Antibody Fv design against an S1 RNA-binding domain-containing protein

The target was an S1 RNA-binding domain-containing protein: MSIAKGQIVEGVVTGITNFGAFIELPGGITGLVHISEVADTYVKDVNDFLKDRDKVKVKVINIDDKGKIGLSIRQAKVKPKKPDISFEDKLSKFIKDSEEKLAFLKKNTEQKRRRNSRS

The starting Fv, numbered sequentially along each chain: VH: EVQLVESGGGLVQPGGSLRLSCAASGFTFSDSEMHWVRQAPGKGLEWVASINPYNGGTSYADSVKGRFTISADTSKNTAYLQMNSLRAEDTAVYYCARGSFDTSNKYFVDQAIDYWGQGTLVTVSS VL: DIQMTQSPSSLSASVGDRVTITCRASQSIGYDLAWYQQKPGKAPKLLIYSADTLQSGVPSRFSGSRSGTDFTLTISSLQPEDFATYYCQQDNISTPPLTFGQGTKVEIK

All structures were predicted, and each mutation's effect was judged from how a model scored the interface, not from measurement.

1. The first candidate combined VH F108L with VL Y31N and Y49F. VH F108 had packed against target D64 and K68, and VL Y31 against target K66, while VL Y49 in the framework had no steady contact. Computed binding went down relative to the starting parent. The model found no reliable pose, perhaps because two aromatic contacts were removed together.

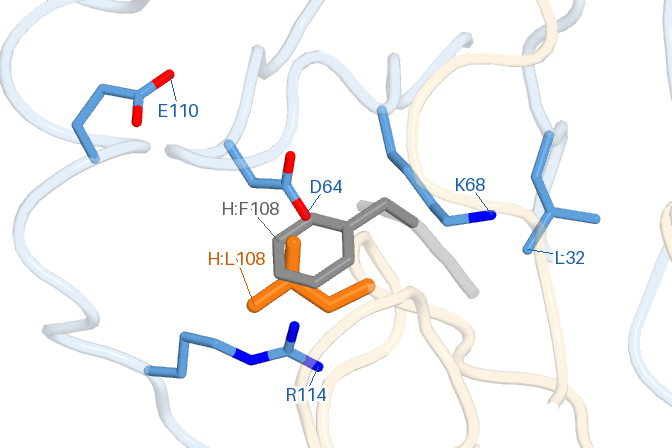
VH F108L is shown near target L32, D64 and K68, with the old side chain gray, the new one orange and target residues blue. Each close-up shows one of several predicted models, with close polar atoms joined by dashes; the text goes by what most predictions agree on, which may be fewer bonds.

2. Next came VH K106P and A112Y with VL Y31D. VH K106 had rested on target H34 and VL Y31 on target K66; VH A112 had no regular partner. The candidate ranked worse than the parent and could not be placed with confidence. Proline may have distorted CDR-H3, though losing the VL tyrosine was another possible cause.

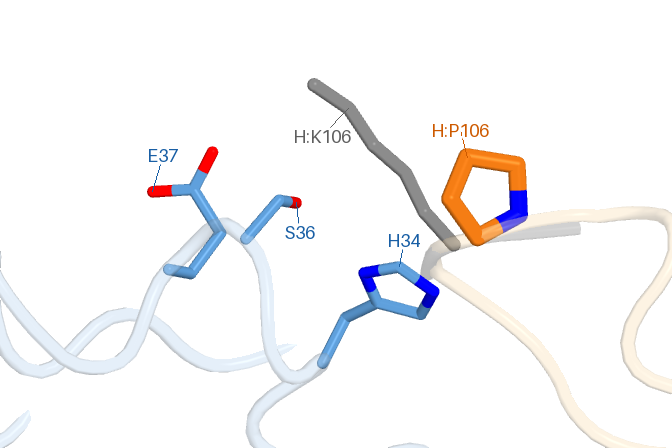
VH K106P is shown with target H34, S36 and E37.

3. VH P53L, VH G57R and VL T95H altered three loop residues that had no steady target contact. Predicted binding was improved, and this candidate became the parent. The pose shifted: VH D31 gained packing on target T17 and a hydrogen bond to the target N18 backbone, while VH Y54 traded target I16 for F22. The benefit was probably indirect, since VH L53 and VL H95 found no partner and VH R57 lay near the like-charged target R53.

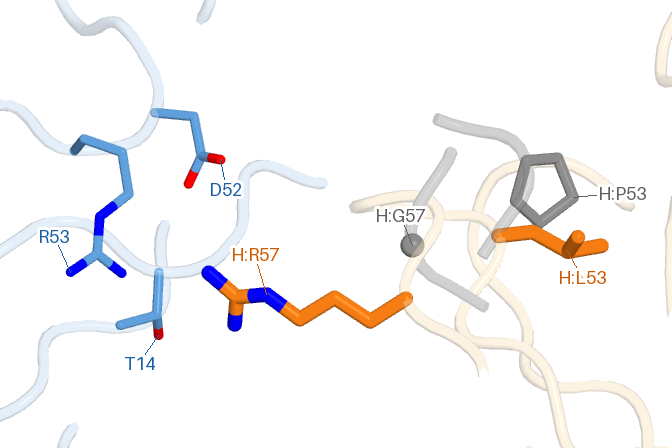
VH G57R and P53L are shown with target T14, D52 and R53.

4. This candidate carried VH Y54S, F108L and D110Q. In the parent, VH Y54 covered target G15, T17 and F22, VH F108 lay against target N62–D64 and K68–G70, and VH D110 formed a salt bridge with target K68. Computed binding went down sharply. No convincing pose remained, plausibly because two rings and a charge pair were lost at once.

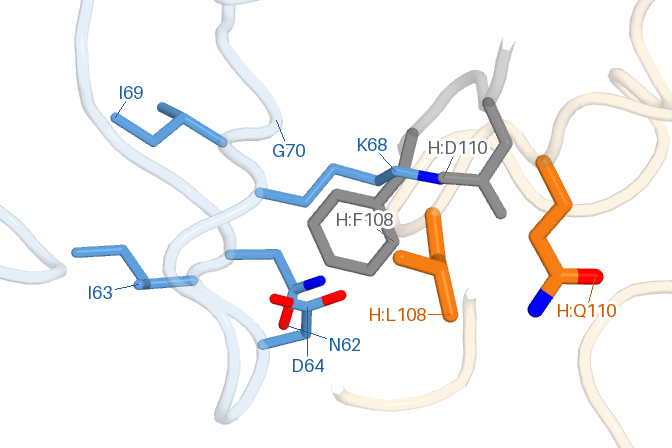
VH F108L and D110Q are shown with target N62–D64 and K68–G70.

5. VH Y54V and F108Y changed the same two packing residues, alongside VL T53R, whose threonine had hydrogen-bonded to target K66. The result was far inferior by the score, with an uncertain pose. The snug site around VH F108 may have had no room for a hydroxyl, but shrinking VH Y54 or placing arginine beside a target lysine could also have been responsible.

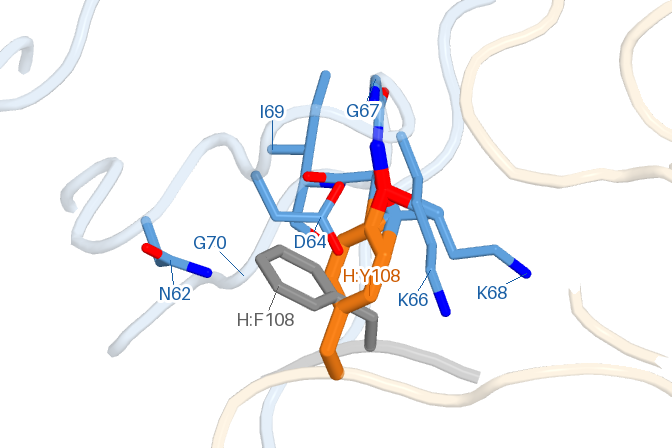
VH F108Y is shown with target N62, D64 and K66–G70.

6. VH V109I was joined by VL G30D and Y31D. VH V109 had touched target F19 and F22 and made a backbone hydrogen bond to target K68. VL Y31 had lain on target K66, and VL G30 had no steady contact. Predicted binding was greatly reduced, and the model did not settle on a pose. Isoleucine may have crowded the phenylalanines, or aspartate may have been a poor substitute for a ring along the lysine, despite its complementary charge.

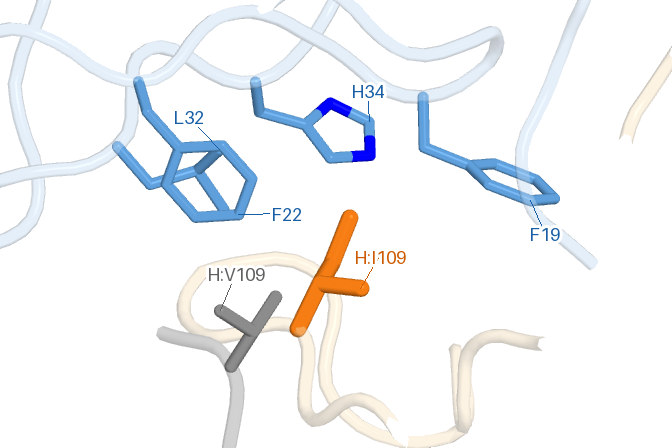
VH V109I is shown with target F19, F22, L32 and H34.

7. The mutations here were VH N55R, VH F108L and VL S50I. VH N55 had hydrogen-bonded to the target T14 backbone, VH F108 had occupied its site beside target K68, and the VL S50 backbone had bonded to target K66. The candidate ranked far worse. Its placement was unreliable, so the cause was unclear, although VH F108L had appeared in earlier losses too.

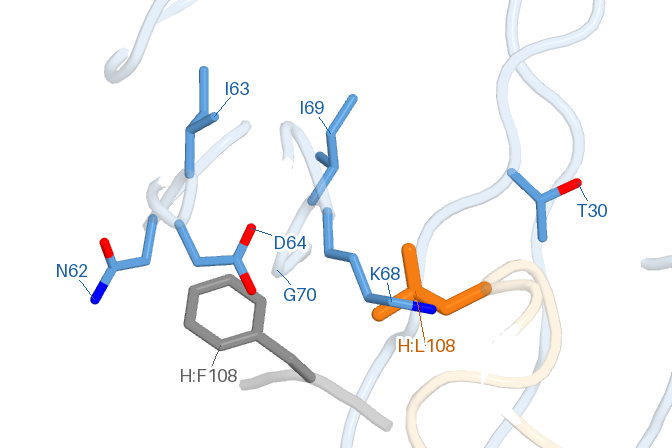
VH F108L is overlaid on the parent's pose, with target N62–D64 and K68–G70.

8. VH T103Y and F108R were paired with VL D52G. VH T103 had touched target F19, VH F108 had packed around target I63 and I69, and VL D52 had formed a salt bridge with target K66. Computed binding went down steeply, leaving no dependable pose. Adding a positive charge and removing a negative one probably suited the target's K66 and K68 patch poorly.

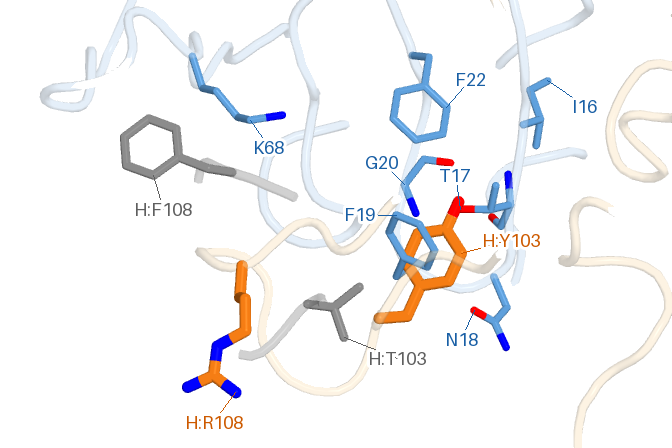
VH F108R and T103Y are overlaid on the parent's pose, with target I16–G20, F22 and K68.

9. VH K106Y was combined with VL D32Y and I93L. VH K106 had packed against target H34 and formed a salt bridge with target E37; neither VL residue had a steady contact. This candidate was far superior by the score and became the parent. In a shifted pose, VH Y106 lay across target H34, S36 and E37, hydrogen-bonding to the last. VL Y32 bonded to the target T30 backbone, VL L93 met target F22 and T30, and VH N52 and Y54 engaged target I16, while VH D31 lost its earlier gains. The broader footprint likely outweighed the lost salt bridge, though no single mutation could be credited.

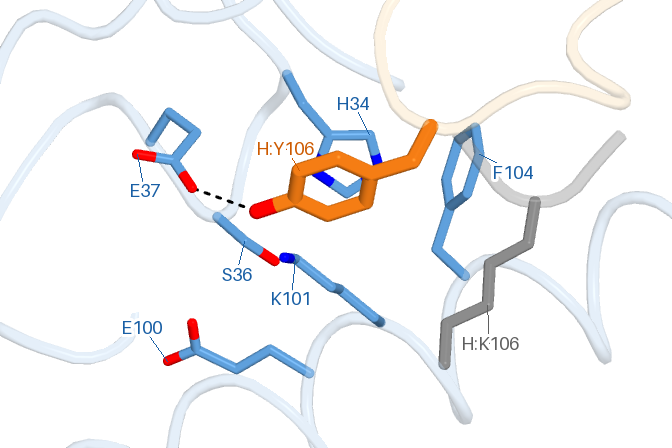
VH K106Y is shown with target H34, S36 and E37, the earlier binder overlaid on the candidate's pose.

10. VH F101M, VH V109K and VL Y32L followed. VH F101 had contacted target T17, F19 and F22, VH V109 had sat against target F19, F22 and L32, and VL Y32 had bonded to the target T30 backbone. Predicted binding was strongly reduced. No trustworthy pose emerged. Burying lysine among hydrophobic residues was a likely cost, as was removing two aromatic side chains.

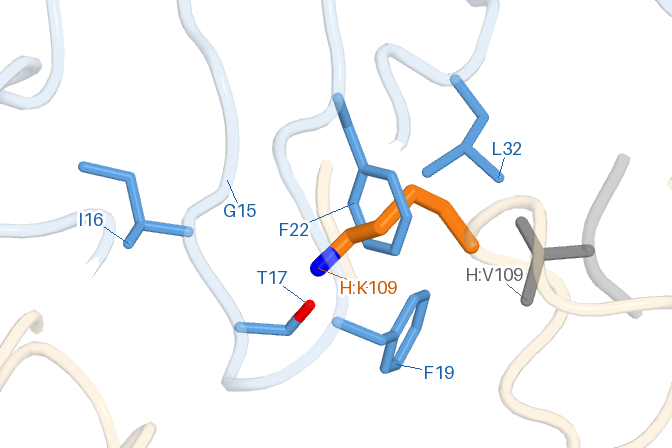
VH V109K is overlaid on the parent's pose, with target F19, F22 and L32.

11. This candidate introduced VH S100W with VL N92T and P96T. VL N92 had only grazed target G28 and T30, and the other two had no regular partner. It ranked better and was carried forward as the parent. VH W100 reached N116 in the target's tail, and the VL T92 backbone bonded to target T30. Nearby, the VL L93 backbone bonded to target T14, and VL H95 switched its hydrogen bond from target E24 to R53. The larger ring, a resettled CDR-L3 or both may have helped.

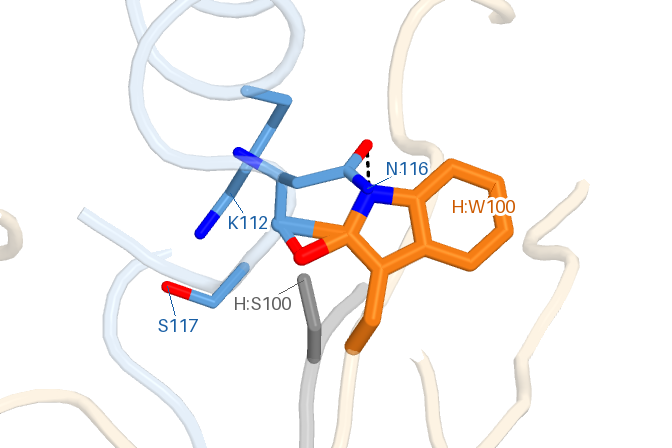
VH S100W is shown with target K112, N116 and S117.

12. VH N105D and D114G came with VL Y31T. Of the original residues, only VL Y31 had a steady contact, with target K66. Computed binding went down by a wide margin. VL T31 still touched that lysine, and hydrogen bonds elsewhere were both gained and lost, so the contacts did not explain the size of the drop.

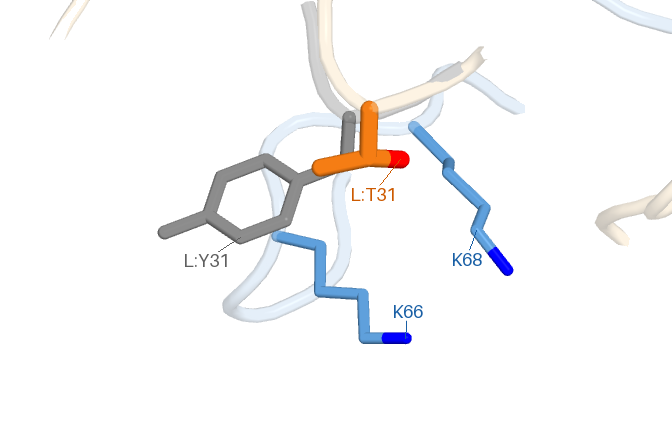
VL Y31T is shown with target K66 and K68.

13. VH R57Y, F101Y and T103W were made together. VH R57 had by then formed a salt bridge with target D52, VH F101 had touched target F19, F22 and R118, and VH T103 had touched target F19. Predicted binding was essentially unchanged, and the parent was kept. VH Y57 packed against target D52 and hydrogen-bonded to target R53, VH Y101 retained both phenylalanines, and VH W103 stayed on target F19. Preserving the main packing probably made the exchanges tolerable.

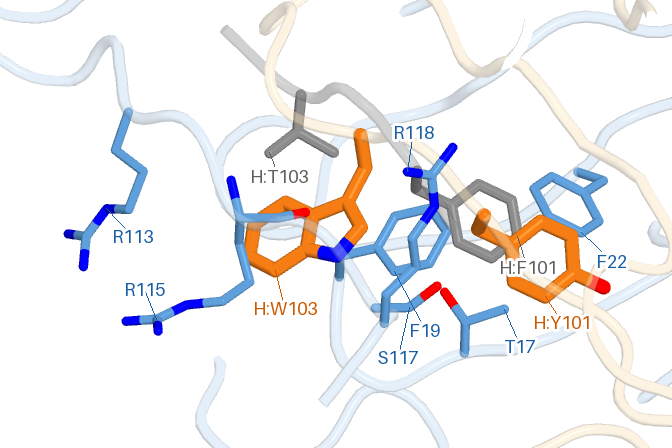
VH F101Y and T103W are shown with target T17, F19, F22 and R118.

14. VH N55T and R98A were tested with VL D52N. VH N55 had lightly brushed target I16 and N47, as VH R98 had target N116, whereas VL D52 had held a salt bridge to target K66. The candidate ranked far worse, with no well-defined pose. Losing the charge pair was one plausible reason; VH R98 may also have supported the base of CDR-H3.

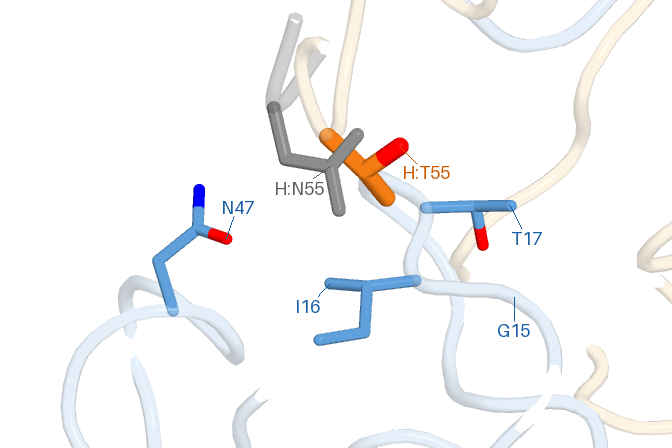
VH N55T is overlaid on the parent's pose, with target G15, I16, T17 and N47.

Candidate 11 was the best overall and ranked far better than the start. It carried VH P53L, G57R, S100W and K106Y, with VL D32Y, N92T, I93L, T95H and P96T.

Its sequence: VH: EVQLVESGGGLVQPGGSLRLSCAASGFTFSDSEMHWVRQAPGKGLEWVASINLYNGRTSYADSVKGRFTISADTSKNTAYLQMNSLRAEDTAVYYCARGWFDTSNYYFVDQAIDYWGQGTLVTVSS VL: DIQMTQSPSSLSASVGDRVTITCRASQSIGYYLAWYQQKPGKAPKLLIYSADTLQSGVPSRFSGSRSGTDFTLTISSLQPEDFATYYCQQDTLSHTPLTFGQGTKVEIK

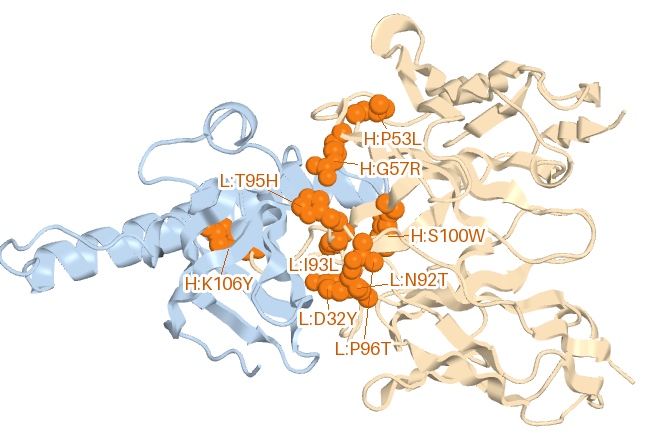
The final complex is shown with the target pale blue, the binder pale orange and side chains that differ from the start as orange spheres.

The predictions favored a largely hydrophobic CDR-H3: an aromatic at VH 101 and valine at VH 109 against target F19 and F22, and phenylalanine at VH 108 against target N62–D64 and K68–G70. They favored acidic partners for the target's lysines, VL D52 for K66 and VH D110 for K68, along with tyrosines at VL 31 on target K66 and VH 54 on target I16–N18. The higher-ranked designs widened this core with VH Y106 near target H34, VL Y32 and L93 near target T30, and VH W100 on the target's tail. Aromatic replacements at VH 57, 101 and 103 were tolerated together.

The predictions disfavored replacing VH F108 or VL Y31, shrinking VH Y54, putting charge into the hydrophobic core, and removing the acids facing the lysines. Because mutations were always made in groups, each of these position-level preferences remained an inference.